Target, a TipAS antibiotic-recognition domain-containing protein from Planctomycetia (possibly one domain of it): MNDAEIIPRSYQKWRECITVRCGFPLTRSFVTARLEELRNPKHPKTSEFAQKYGSEYLQQVISWFEQAERSAS

Starting binder, a nanobody of 121 residues, numbered sequentially along the chain: QVQLVESGGGLVQAGGSLRLSCAASGFTEIINVMYWYRQAPGKEREWVAAISLGDGSTRYADSVKGRFTISRDNAKNTVYLQMNSLKPEDTAVYYCNVYVLRSTGMIYEYWGQGTQVTVSA

This is the structural model for those sequences.
């Protein structure tokens, strides 16, 4: 009944949603796999994301995954 | 179609026990953590317990530690909340909750309809 999309507005909230709420660690391998997919405009899931939520939000999510990748140093 | 269905609520006397169930169905994505929340009349919804479906680790709110136990049956995509030594202040609607990371990168929150637990003095 009460199903809703969660649209984080900051890196901190986004990271919390994934690691705590969803329960996925942001390991290097997880981040790398997601970035490879999101950066591919020919991937059906990436184009669907951009069509539904806009290319600006797609780039925002990409930048958050890139920030997570750098923090894994 | 995605559903979370709670069951097992009812009326019980103080000191008694109840076992709640939450069954998840229709999800194509992996659910890694399942949560129990409760909401008493006139109060805000509060977190009660959580379980990781991957490694089985559990967490509890201080108000229920030692009395409530969360457990899982991954084959059935079901979690349970065993509630012992119940007190009138445990009276609430109990809700199951999950967060799902879709393959599109979006995050969704799902709630069940709730099950009523009433503890009489």

The site on the target is mostly helical, including residues such as C17, R21, C22, L38, F49, K52 and Y53. It also takes in a short strand from N2 to E5 and loop residues such as I6, G23 and F24. Every structure and binding outcome here is a prediction drawn from modeled complexes, and none is measured.

Each trial alters the current lead and is compared with it. The first lead is the starting nanobody, which has no reliable pose on the target, so its residues have no contacts we can assign.

Trial 1 changes V to L at position 33 in the binder's CDR1, along with S to D at 103 and Y to F at 108 in CDR3. The set is predicted to be tolerated, with no real gain. The pose remains uncertain, and the lead stays.

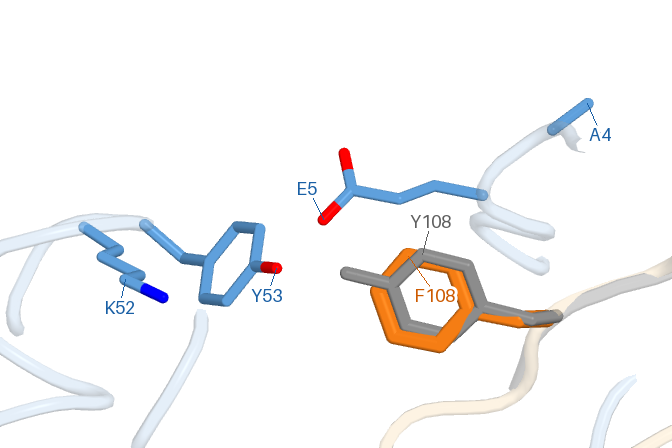
Y to F at position 108 near target A4, E5, K52 and Y53, with the old side chain gray, the new one orange and target residues blue. Dashes in these pictures mark polar contacts in a single prediction; a bond that most other predictions lack is treated as absent in the text.

Trial 2 replaces two polar side chains with hydrophobic ones: N to V at position 32 in CDR1 and E to L at 109 in CDR3. This is expected to hurt, and the pair is dropped. No dependable contacts are available to explain why.

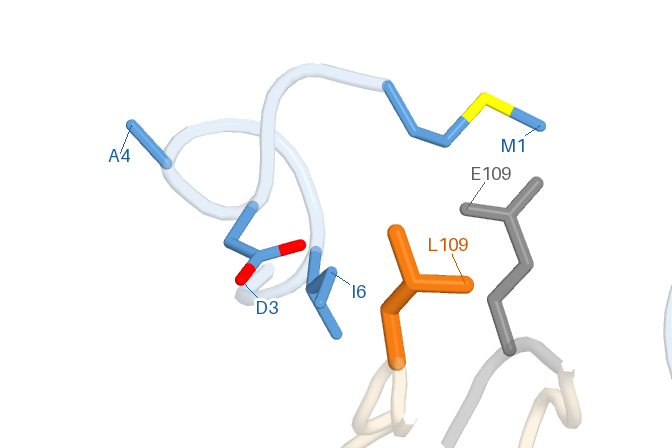
E to L at position 109, with target M1, D3, A4 and I6.

Trial 3 combines Y to R at position 35 in CDR1 with I to L at 107 and Y to F at 108. It scores about level with the lead, still lacks a settled pose, and is not kept.

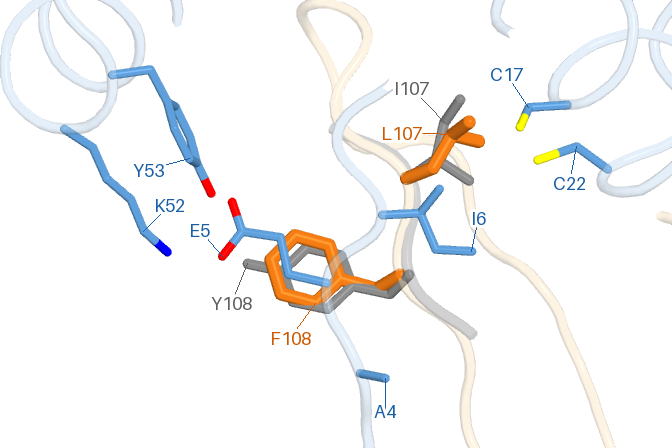
I to L at position 107 and Y to F at 108, with target A4, E5, I6, C17, C22, K52 and Y53.

Trial 4 changes V to S at position 33 and T to K at 104, trading a hydrophobic group for a hydroxyl and adding a positive charge. The pair is predicted to be damaging and is discarded. Its placement is too uncertain to suggest a cause.

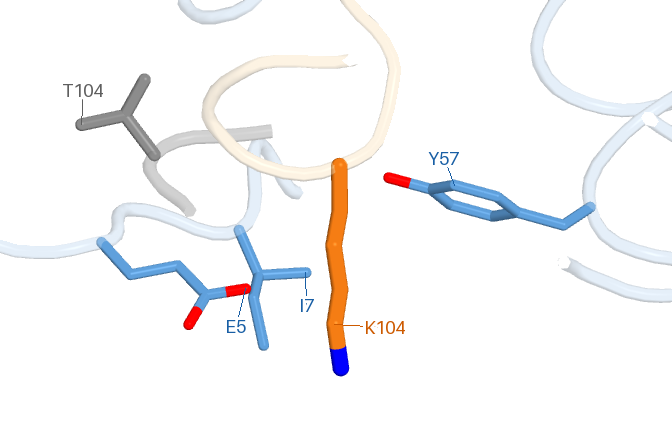
T to K at position 104 in superposed models, with target E5, I7 and Y57.

Trial 5 puts an acid and an aromatic ring side by side in CDR3, with M to E at position 106 and I to F at 107. They are expected neither to help nor to hurt. No clear interface emerges, and the lead stands.

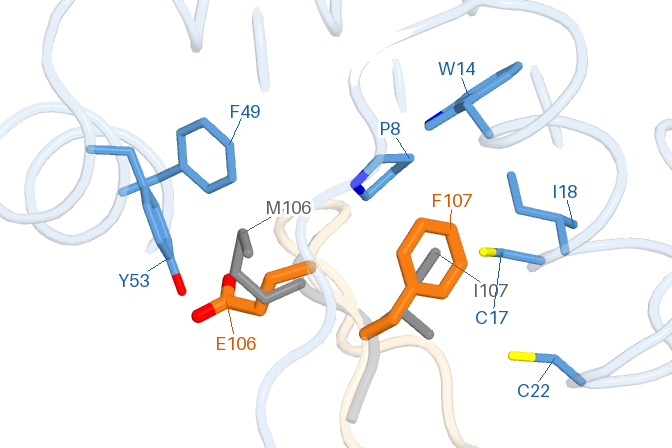
M to E at position 106 and I to F at 107, with target P8, W14, C17, I18, C22, F49 and Y53.

Trial 6 changes Y to R at position 99 and G to A at 105, both in CDR3. The variant scores below the lead, again without a trustworthy pose, and is set aside.

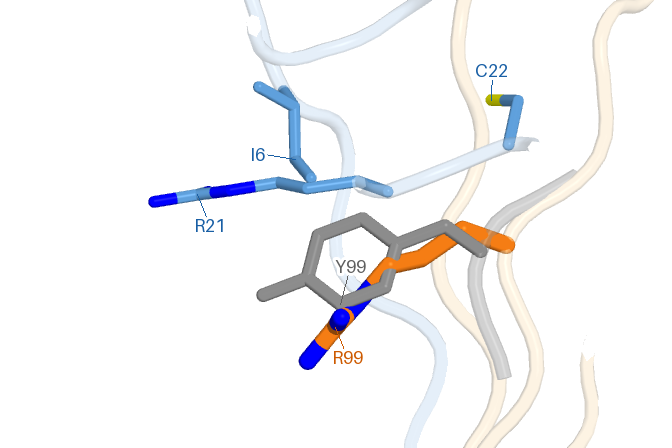
Y to R at position 99, with target I6, R21 and C22.

Trial 7 tries the opposite charge, Y to E at position 99, together with S to A at 103 and Y to F at 108. The combination is predicted to be tolerated, but it leaves the pose unresolved and is not carried forward.

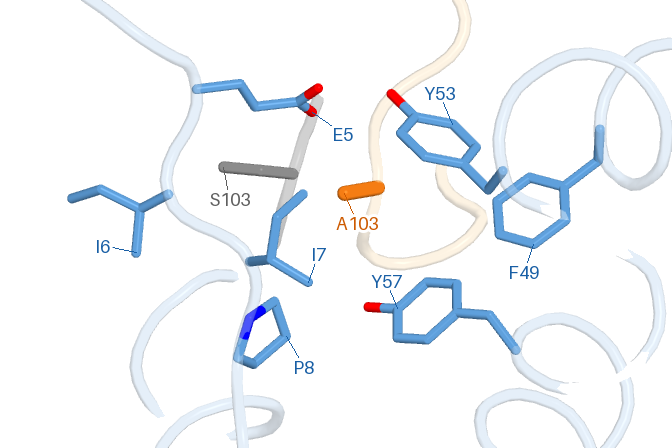
S to A at position 103 in superposed models, with target E5, I6, I7, P8, F49, Y53 and Y57.

Trial 8 changes Y to H at position 99 and G to A at 105. This is predicted to be advantageous, and it becomes the current lead. A credible pose now appears, with binder H99 against target R21 and C22 and binder A105 against target F49. Trial 6 had the same alanine, so the difference between those variants lies at 99. Histidine, smaller and mostly neutral, probably fits beside target R21 where another arginine would be repelled.

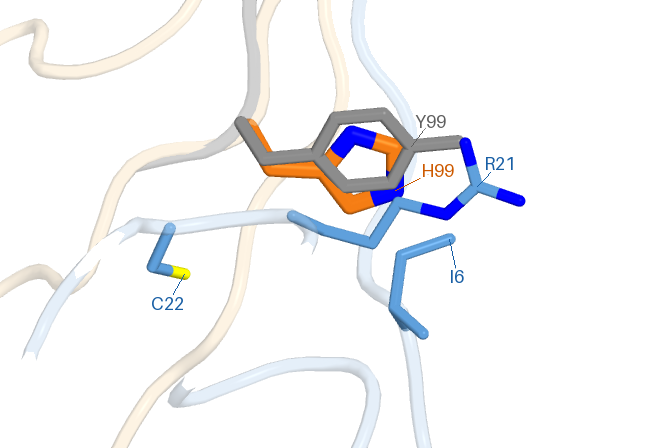
Y to H at position 99, with target I6, R21 and C22.

Trial 9 changes H to M at position 99, replacing the ring that rests on target R21 and C22. It scores far above the lead and takes its place. Methionine keeps both contacts and reaches target C17, plausibly because a flexible, nonpolar chain can mold itself to the cysteines and the arginine's aliphatic stem. Target R21 also gains a hydrogen bond from binder N97 and a salt bridge with binder E109. Binder M106 now meets target K52, while binder L101 loses touch with target I18.

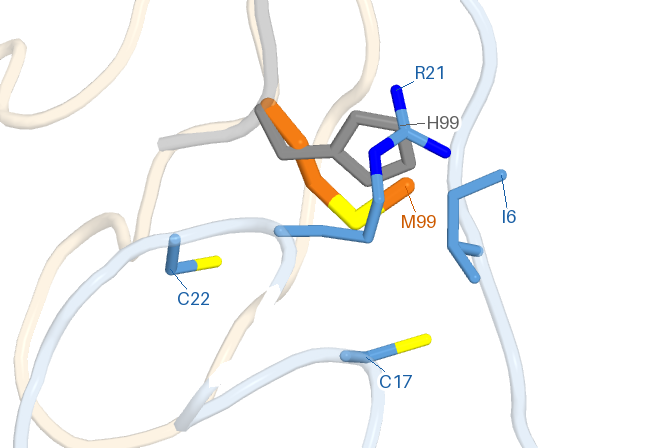
H to M at position 99, with target I6, C17, R21 and C22.

Trial 10 changes I to L at position 107. The isoleucine lies against target I6, P8, C17 and I18 and makes a main-chain hydrogen bond with I6. The swap is predicted to be tolerated, with no gain, so isoleucine stays. Leucine keeps everything but the I18 contact, which suggests that this hydrophobic patch accepts either branching pattern.

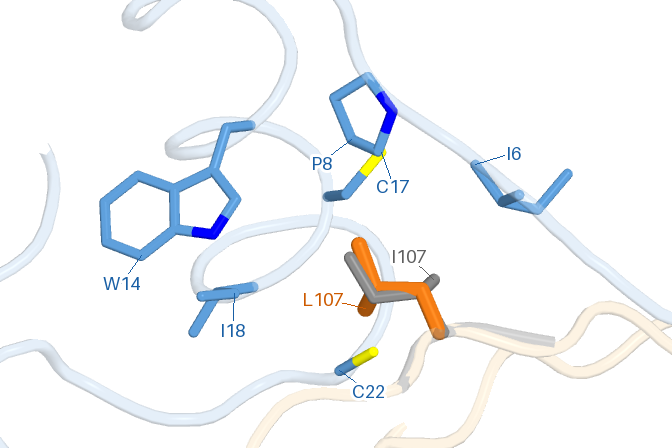
I to L at position 107, with target I6, P8, W14, C17, I18 and C22.

Trial 11 changes M to D at position 106, where methionine touches target E48, F49, K52 and Y53. The change is expected to help and is adopted. Aspartate forms a salt bridge with K52 and a hydrogen bond to Y53, and these likely outweigh the packing it gives up. Nearby, binder Y108 picks up target A4, and binder I107 loses target C17. Glutamate at 106 brought no gain in trial 5, but it came with another change and before any pose was established.

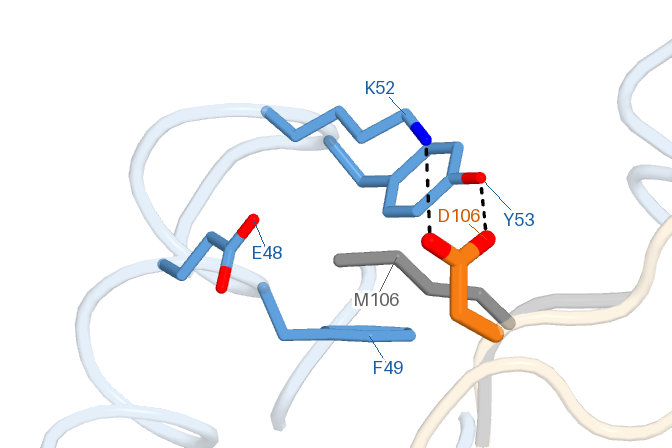
M to D at position 106, with target E48, F49, K52 and Y53.

Trial 12 changes R to K at position 59 in CDR2, where arginine only grazes target V20. The variant scores about the same as the lead, which keeps its arginine. Lysine makes no lasting contact, so this position seems peripheral.

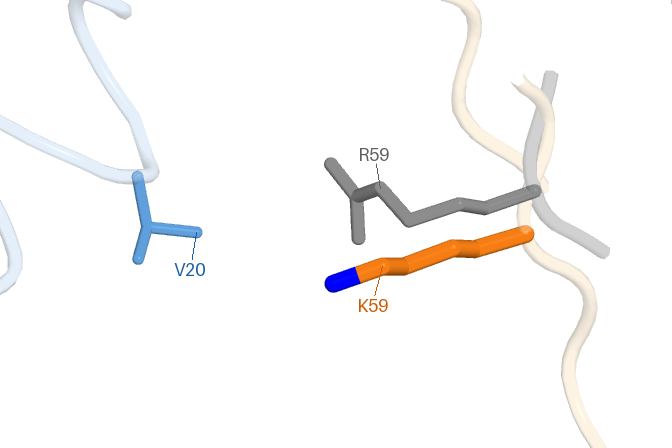
R to K at position 59, with target V20.

Trial 13 changes Y to F at position 35, R to N at 102 and A to L at 105. Binder Y35 leans on target R21 and hydrogen bonds to the backbone of V20 and R21. Binder R102 forms a salt bridge with target D3 but sits near the like-charged K52, and binder A105 touches target L38 and F49.

The set is predicted to be severely damaging and is rejected. Phenylalanine keeps the packing but has no hydroxyl for the hydrogen bonds, asparagine holds no stable contact, and leucine shifts from target F49 toward R34. Binder I30, M99 and T104 also lose contacts. Any of the three changes could be responsible.

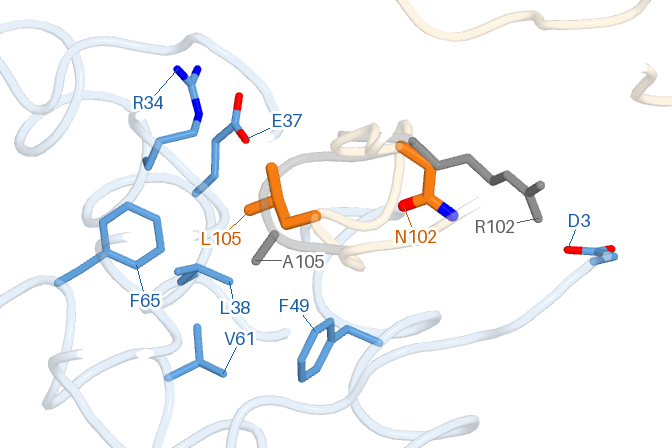
R to N at position 102 and A to L at 105, with target D3, R34, E37, L38, F49, V61 and F65.

Trial 14 changes N to A at position 32. The asparagine rests on target G23 and hydrogen bonds to the backbone of C22 and G23. The variant scores far below the lead and is dropped. It no longer has a reliable pose, which suggests that the amide anchors CDR1 to exposed target backbone. Valine, tried in trial 2, cannot make such bonds either.

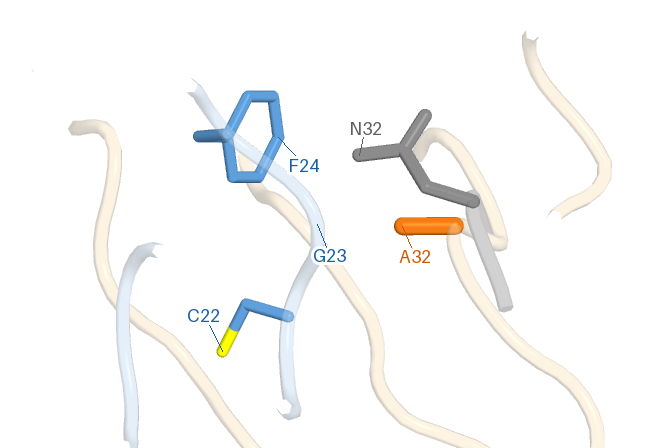
N to A at position 32, with target C22, G23 and F24.

Trial 15 changes A to I at position 105, enlarging the side chain that meets target L38 and F49. This is expected to hurt, so alanine stays. Isoleucine keeps both contacts and adds target F65, and binder L101 and I107 gain some packing. However, binder T104 loses its backbone hydrogen bond to target R34 and its packing on E37 and L38. The extra bulk probably displaces the loop, as leucine may have done in trial 13.

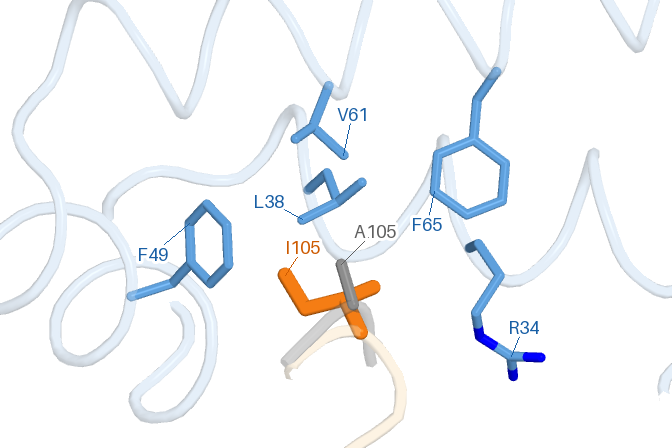
A to I at position 105, with target R34, L38, F49, V61 and F65.

Trial 16 changes S to L at position 103, T to G at 104 and Y to M at 108. Binder S103 has no regular partner, while T104 touches target R34, E37 and L38 and hydrogen bonds to R34 and E37. Binder Y108 lies along target D3, A4 and E5 and hydrogen bonds to E5 and K52.

Together the changes are predicted to be advantageous, and all three enter the lead. Leucine packs against target K45, E48 and F49, glycine just brushes R34 and F65, and methionine retains A4 and E5. Binder I107 regains target C17. New nonpolar contact and a more flexible turn may repay the lost hydrogen bonds, but no single change can take the credit.

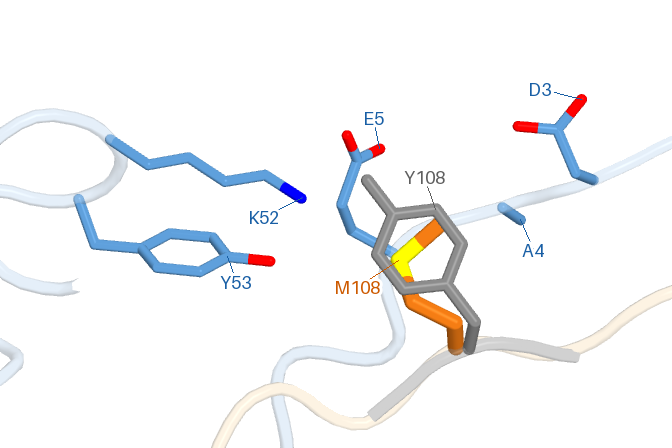
Y to M at position 108, with target D3, A4, E5, K52 and Y53.

Trial 17 changes Y to L at position 110, where the ring lies against target M1 and D3. This is expected to hurt badly and is not kept. The pose becomes uncertain, so the broad aromatic face may be needed to hold this end of CDR3 against the target's N-terminus.

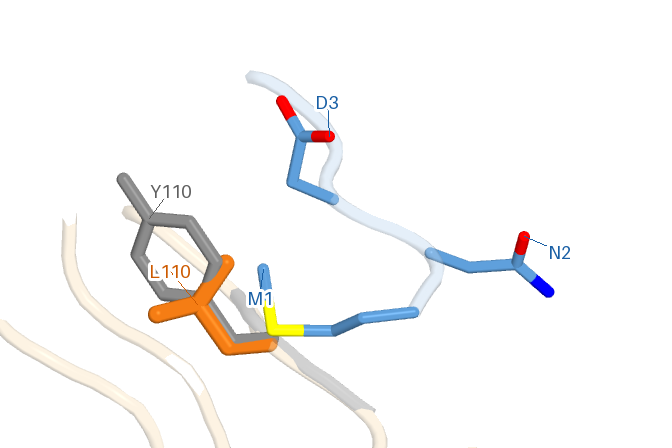
Y to L at position 110, with target M1, N2 and D3.

Trial 18 changes V to L at position 100, a residue in only marginal contact with target C22. The variant scores far below the lead, and valine stays. Leucine touches C22 just as lightly, so the contacts do not explain the loss. Valine's beta-branching may help shape the loop.

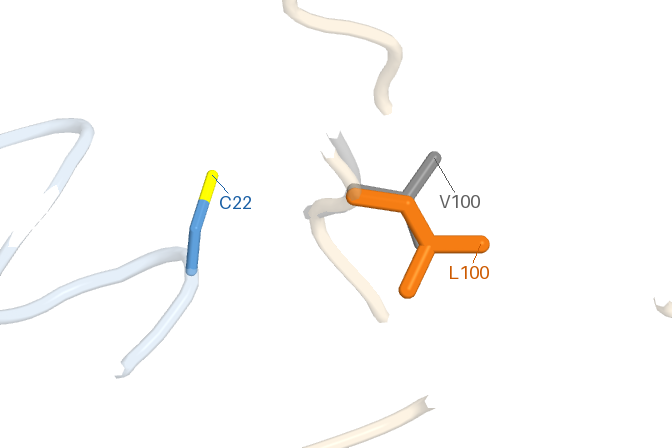
V to L at position 100, with target C22.

The best design is therefore the lead from trial 16, carrying binder M99, L103, G104, A105, D106 and M108. It scores far above the start and has a well-defined predicted interface.

Final sequence: QVQLVESGGGLVQAGGSLRLSCAASGFTEIINVMYWYRQAPGKEREWVAAISLGDGSTRYADSVKGRFTISRDNAKNTVYLQMNSLKPEDTAVYYCNVMVLRLGADIMEYWGQGTQVTVSA

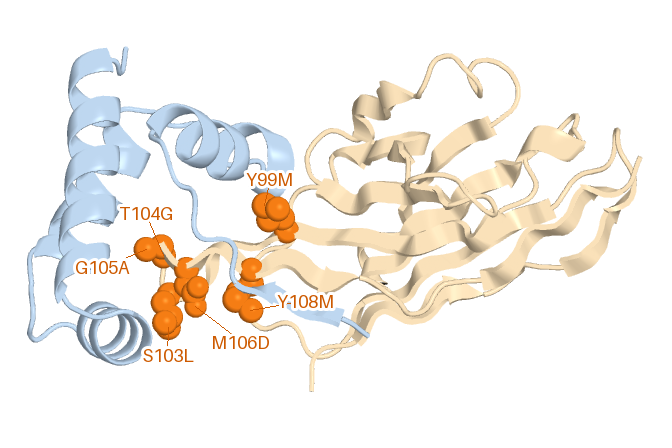
The final complex, with the target pale blue, the binder pale orange and the side chains that differ from the start as orange spheres.

The predictions favor a binder whose CDR3 pairs with the target's N-terminal strand, through main-chain hydrogen bonds from binder I107, E109 and W111 to target I6, A4 and N2. Alongside that pairing they favor tyrosine at 110 and a branched hydrophobic residue at 107. Around target C17, R21 and C22 they favor flexible, nonpolar methionine at 99, with binder N32 and Y35 bonding to target backbone and binder N97 and E109 engaging R21. Toward target F49, K52 and Y53 they favor aspartate at 106 and small alanine at 105, with L103, G104 and M108 supported only as a group.

The models argue against arginine at 99, extra bulk at 105, and leucine at 100 or 110. They also argue against removing the amide at 32 and, less certainly, against altering Y35 or R102, which were changed only in combination.